The target is a DUF4115 domain-containing protein from Priestia.

Target sequence: MTKALLIRKKKKKLKKKKTAKEKAEKEKAEKEKKDSGKQEYKEVQKTGRSATYALSGTDAFNLEVTSTQADTWLDVKNGKGNAFFSSILKKGETKEFDLTKETEARVNIGYSPGVELKVNGKAVDLPFDSSKQVRQVVTIQYQPAEAQ

Starting minibinder sequence: QKYSLEEMKAMFHEALSELSDYVKDPENYRKYMILLIKAKSEGDLLEAFREFLKENGIPEEYYEKMRRKINQ

The predicted pose of the binder on its target:
Amino acid sequence: MTKALLIRKKKKKLKKKKTAKEKAEKEKAEKEKKDSGKQEYKEVQKTGRSATYALSGTDAFNLEVTSTQADTWLDVKNGKGNAFFSSILKKGETKEFDLTKETEARVNIGYSPGVELKVNGKAVDLPFDSSKQVRQVVTIQYQPAEAQ
Amino acid sequence: QKYSLEEMKAMFHEALSELSDYVKDPENYRKYMILLIKAKSEGDLLEAFREFLKENGIPEEYYEKMRRKINQ
Repeated sequence: MTKALLIRKKKKKLKKKKTAKEKAEKEKAEKEKKDSGKQEYKEVQKTGRSATYALSGTDAFNLEVTSTQADTWLDVKNGKGNAFFSSILKKGETKEFDLTKETEARVNIGYSPGVELKVNGKAVDLPFDSSKQVRQVVTIQYQPAEAQ
Repeated sequence: QKYSLEEMKAMFHEALSELSDYVKDPENYRKYMILLIKAKSEGDLLEAFREFLKENGIPEEYYEKMRRKINQ
């Protein structure tokens, strides 16, 4: 077996492994996109620096928080006050939270300019203009589709 | 020193968040959020926090409470 044939055989095996992983990741992303396309994210209440949203029409609740401009304080707690994160989120850092088993999440953002939220892979707006409300609190009440 | 600098930063940021109802000017809150992020010592944190309280008319007892808390 020539060296060229052996190298081609190794590349084909690595390509198959990458393709299987990429297929699994693509299928997960397509499911999340499909689910997020059916989901409803609706403002329930808005006061001062805090807003509450209802998330429904989906069987998953995944939250991503990215800070693109600066370091910020971030805490993410459930409705019982248990913290999933309570620290500085660094500039350029993304934190991801699987909150599917929670009925409520409270997201406290200390420096909101440049902070981006995604719910199940779909970008959602912050409730306030970050130039006017540097600190924002976003509460998300999760209503799973089977809660009848 | 009982707490690391990172632990103390978390305590001061939580306090800032809890006291944010006193703050009328968002730029004042931004100033102190940044000062707490950039702090390099307990002294930096205490100085920034005390000025935050003073500029926003927040009772001095919050400074004493925090000072005692970080020395436990």

All structures and binding outcomes here are computed predictions, with no experiment behind them.

## Design 1: S20K and Y29H

Are S20K and Y29H likely to make the binder stickier toward the target?

No, likely less sticky. The edits sit in binder helices 1 and 2, respectively. Neither this design nor the starting one can be placed reliably on the target, so contacts offer no explanation. The starting design remains the baseline.

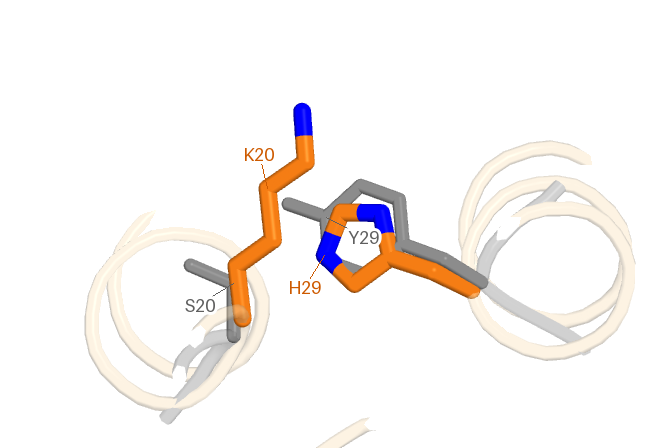
S20K and Y29H, with the old binder laid onto the new pose, old side chains gray and new ones orange; target residues, blue in close-ups, are too distant to appear. Throughout, dashed lines are the polar contacts of just the one model drawn; some don't hold up in repeat predictions, and the text doesn't count them.

## Design 2: S17R

Does S17R make this a weaker binder?

Yes, it is predicted to be weaker. A small serine in helix 1 becomes a long, positive arginine, but with the binding arrangement uncertain before and after, the cause is unclear. The edit is dropped.

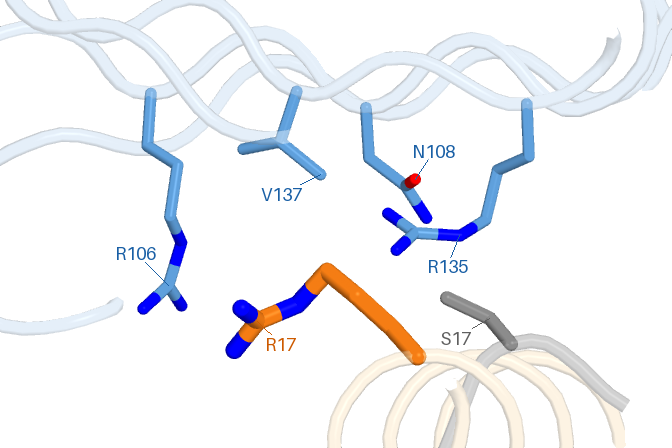
S17R, with target residues R106, N108, R135 and V137.

## Design 3: R30V

Can you explain what R30V does to binding?

It leaves predicted binding about the same. With a compact, nonpolar valine replacing arginine in helix 2, the binder still has no dependable position on the target. The baseline keeps R30.

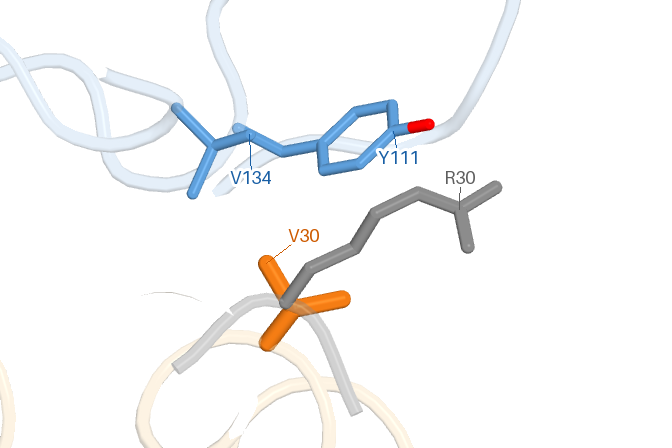
R30V, with target residues Y111 and V134.

## Design 4: S20A

What does S20A do to the strength of the complex?

It strengthens the modelled complex. The binder now takes a defined position, with A20 resting against target R49 and making a backbone hydrogen bond to it. Alanine favors helices more than serine does, so it may steady this part of helix 1. This design becomes the baseline.

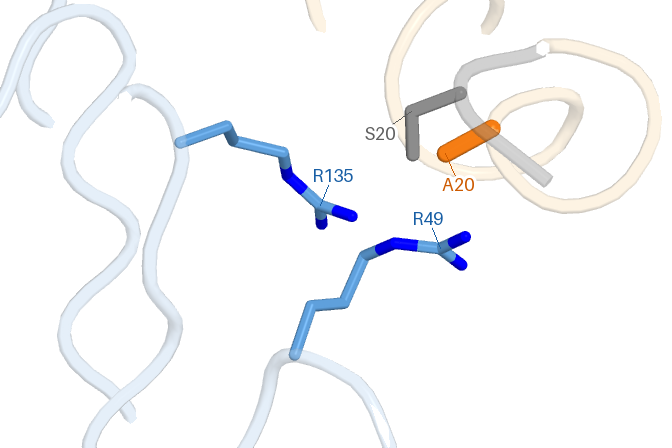
S20A, with target residues R49 and R135.

## Design 5: E14R

What is the verdict on E14R?

It is predicted to be highly beneficial. In helix 1, E14 forms a salt bridge with target K77, whereas R14 lies against target W73, despite K77's nearby positive charge. The binder shifts: its A10 and H13 meet target I88, and its E6 pairs with target K90. Binder A10, R30 and I37 leave target W73, Y111 and I88, respectively.

Arginine often sits well against aromatic rings, and this, together with the new placement, may outweigh the lost salt bridge. E14R joins the baseline.

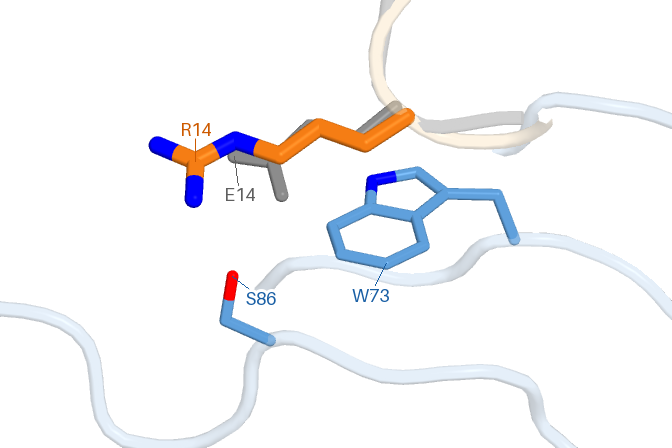
E14R, with target residues W73 and S86 and the old binder laid onto the new pose.

## Design 6: Y29E and I34D

Are Y29E and I34D likely to make the binder stickier?

No, likely far less sticky. In helix 2, Y29 contacts target G110, V134 and R135 and hydrogen-bonds to the G110 backbone. E29 gains salt bridges with target R49 and R135 but loses G110, while D34 only grazes target Y111, against which I34 rests. Binder S17 and D21 also lose their bonds to target R135.

This surface seems to prefer aromatic and nonpolar bulk to added negative charge, though neither edit is isolated. Both are dropped.

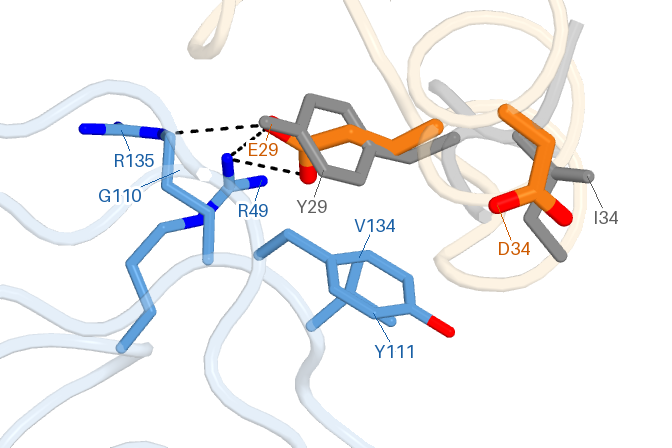
Y29E and I34D, with target residues R49, G110, Y111, V134 and R135.

## Design 7: L36F

Is the binder any weaker with L36F?

Yes, it is predicted to be much weaker, and its placement becomes uncertain. L36, in helix 2, has no consistent contact with the target, so the effect is probably indirect, perhaps through the larger ring disturbing the binder's own packing. The baseline keeps L36.

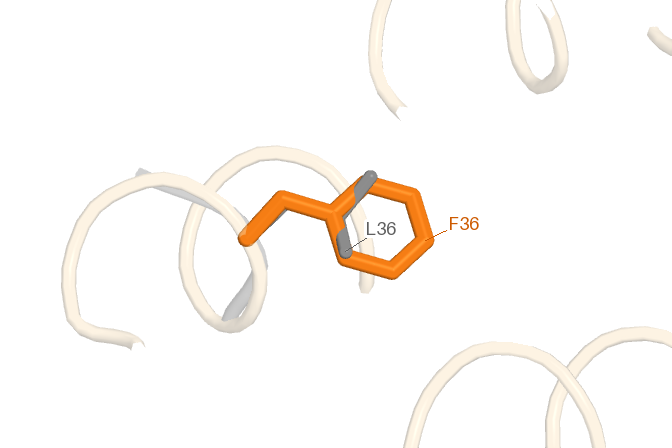
L36F laid onto the earlier design's pose, with no target residue near enough to draw.

## Design 8: R30I

Can you explain how R30I affects binding?

It severely impairs predicted binding. R30, in helix 2, leans on target V134, and with isoleucine the binder has no reliable position. A short, branched side chain may lack the necessary reach. The similar R30V makes little difference in the starting design, possibly because there is no settled interface to lose. R30 stays.

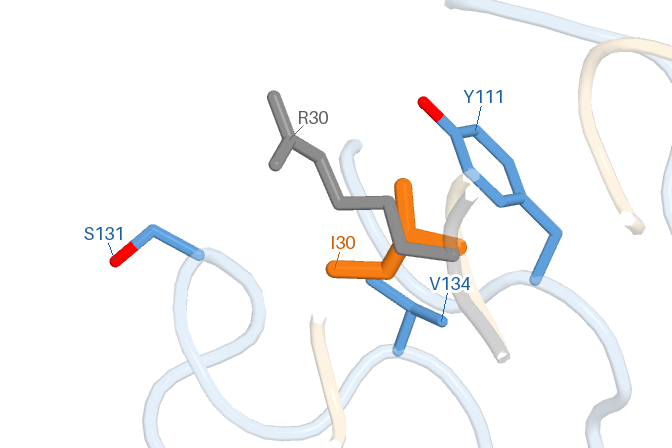
R30I laid onto the earlier design's pose, with target residues Y111, S131 and V134.

## Design 9: R14A and Y29E

What do R14A and Y29E do to the strength of the complex?

They greatly weaken the modelled complex. Binder A14 loses arginine's contact with target W73, and E29 trades tyrosine's packing and hydrogen bond for a salt bridge with target R135. As the binder shifts, its A10 moves from target I88 to W73, and its A20 and D21 lose their hold on target R135. Either edit could be responsible, and the baseline stands.

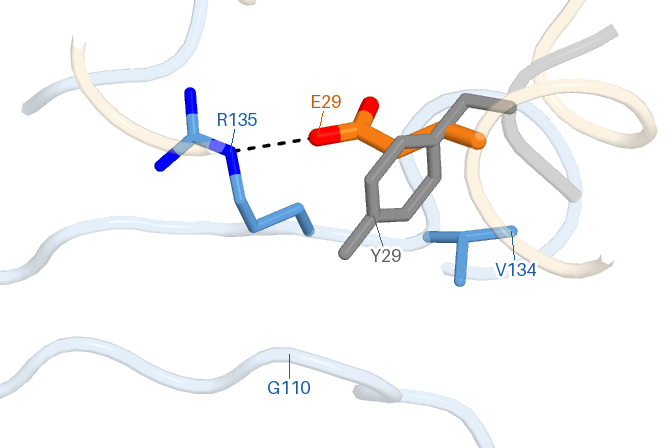
Y29E, with target residues G110, V134 and R135.

## Design 10: H13M and P26V

What is the verdict on H13M with P26V?

The pair is predicted to be beneficial. In helix 1, M13 keeps histidine's contacts with target W73 and I88 and adds T72, suggesting that a flexible, nonpolar chain fits this patch well. In helix 2, P26 only brushes target K132, whereas V26 sits against Q133. Binder R30 also gains a hydrogen bond to the target S131 backbone, and binder I37 reaches target D71. This comparison cannot separate the edits, and both enter the baseline.

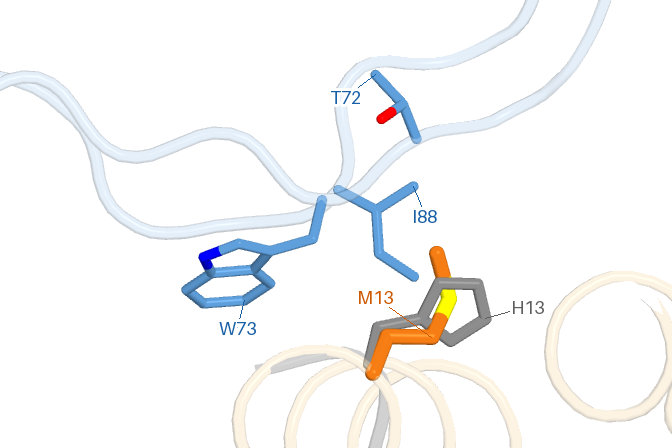
H13M, with target residues T72, W73 and I88.

## Design 11: I37S

Is I37S likely to make the binder stickier?

No, likely far less sticky. I37, in helix 2, nestles against target D71 and Y111, while serine makes no lasting contact, probably because it is too small and polar. Binder M13 and V26 also lose target W73 and Q133, respectively. A new salt bridge from binder D21 to target R49 apparently cannot compensate. I37 stays.

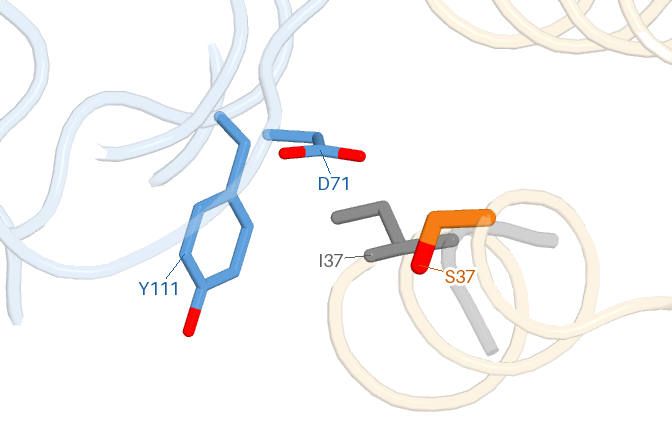
I37S, with target residues D71 and Y111.

## Design 12: K9R

Does K9R make this a weaker binder?

Not weaker, just about equivalent in the prediction. In helix 1, K9 skims target I88 and R9 makes fuller contact. Both are long and positive, and the added packing seems to matter little. The baseline keeps K9.

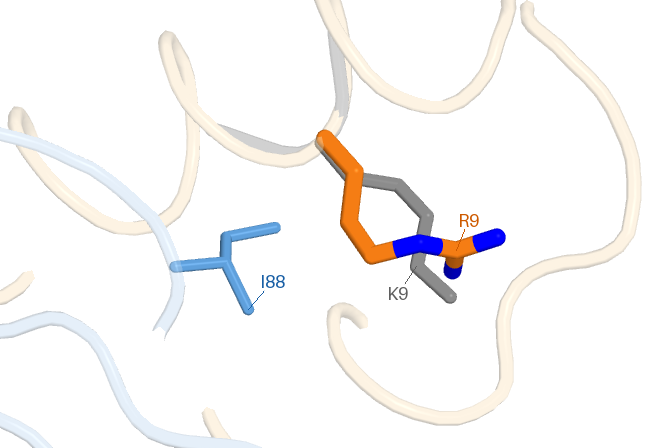
K9R, with target residue I88.

## Design 13: V26P

Can you explain what V26P does to binding?

It leaves predicted binding essentially unchanged. Restoring proline in helix 2 replaces valine's packing against target Q133 with glancing contact at K132 and Q133, and binder R30 loses its hydrogen bond to target S131. These contacts appear dispensable, which points to H13M as the main source of design 10's gain. The baseline retains V26.

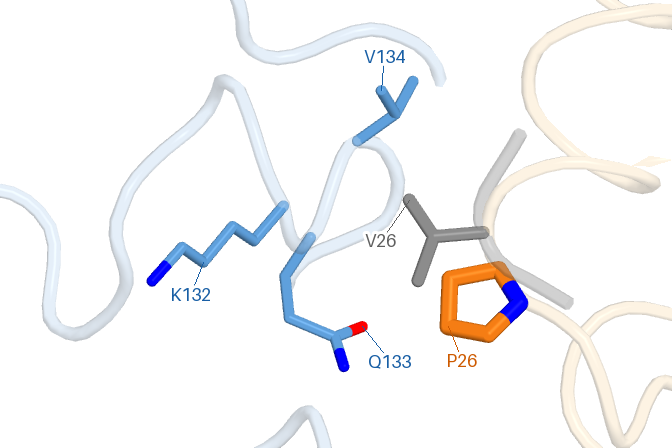
V26P, with target residues K132, Q133 and V134.

## Design 14: E6W

What does E6W do to the strength of the complex?

Nothing notable is predicted. E6, in helix 1, forms a salt bridge with target K90 but sits near the negative target D71. Tryptophan removes attraction and repulsion alike and lies against target I88 and K90, so gains and losses may cancel. E6 stays.

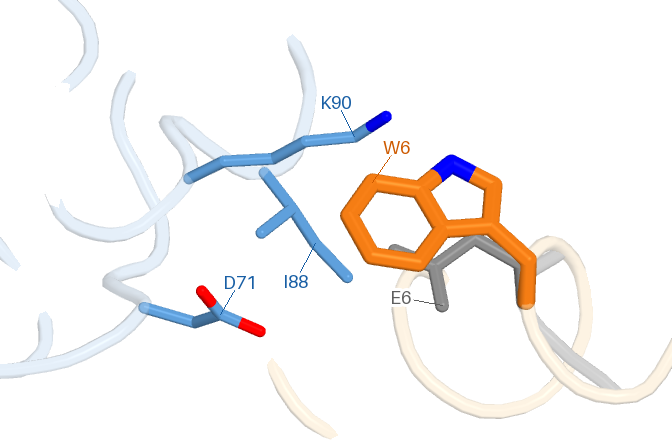
E6W, with target residues D71, I88 and K90.

## Design 15: I37P

What is the verdict on I37P?

It is predicted to be detrimental. Proline keeps the contact with target D71 but loses Y111, and may also distort helix 2. Binder V26 leaves target Q133, although binder D21 gains a salt bridge with target R49. As with serine, losing target Y111 plausibly contributes. The baseline keeps I37.

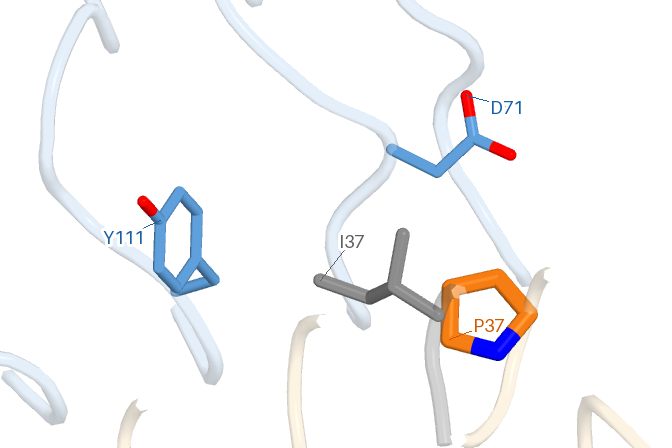
I37P, with target residues D71 and Y111.

## Design 16: E6Q and R14I

Are E6Q and R14I likely to make the binder stickier?

No, likely far less sticky. In helix 1, Q6 gives up the salt bridge with target K90 and scarcely reaches it or I88. Binder I14 still contacts target W73, as A10 now does, and binder D21 pairs with target R49.

These contacts do not readily explain so large a loss. Since E6W is tolerated without the salt bridge, R14I is the likelier cause, but it is not tested alone. Both edits are dropped.

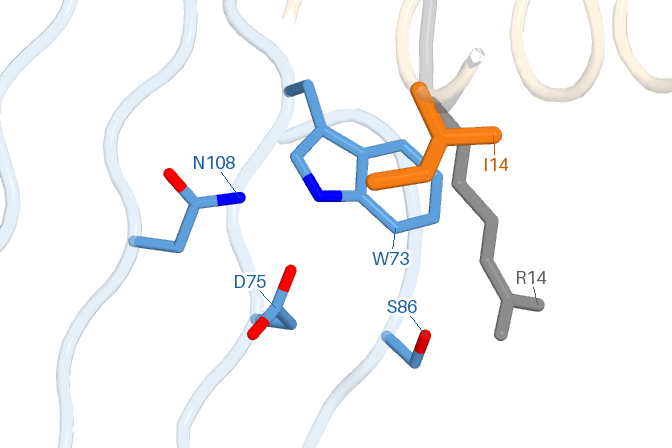
R14I, with target residues W73, D75, S86 and N108.

## The overall picture

Which design comes out best?

Design 10, carrying H13M, E14R, S20A and P26V, is predicted to bind far better than the start, with a confidently modelled interface.

Its sequence is: QKYSLEEMKAMFMRALSELADYVKDVENYRKYMILLIKAKSEGDLLEAFREFLKENGIPEEYYEKMRRKINQ

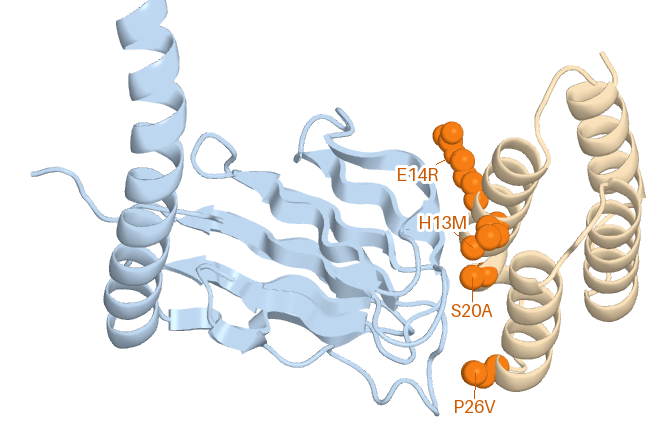
The whole final complex, with the target pale blue, the binder pale orange and side chains that differ from the start as orange spheres.

What does this target want from a binder?

On binder helix 1, the predictions favor a flexible, nonpolar M13 against target T72, W73 and I88, a long R14 against target W73, and a small A20 beside target R49. Binder S17 hydrogen-bonds to target N108 and R135, and binder D21 forms a salt bridge with R135.

On helix 2, they favor an aromatic Y29 against target G110, V134 and R135, and a long R30 reaching target V134 and the nearby backbone. The binder's nonpolar M33, I34 and I37 gather around target Y111. Support for Y29, I34 and keeping R14 comes partly or wholly from paired edits, and D21 and M33 are never varied.

Binder positions 6, 9 and 26 tolerate the single edits tried. The predictions disfavor acidic replacements at 29 and 34, isoleucine at 30, phenylalanine at 36, and serine or proline at 37. In these designs, a new salt bridge does not make up for lost packing around target G110 and Y111.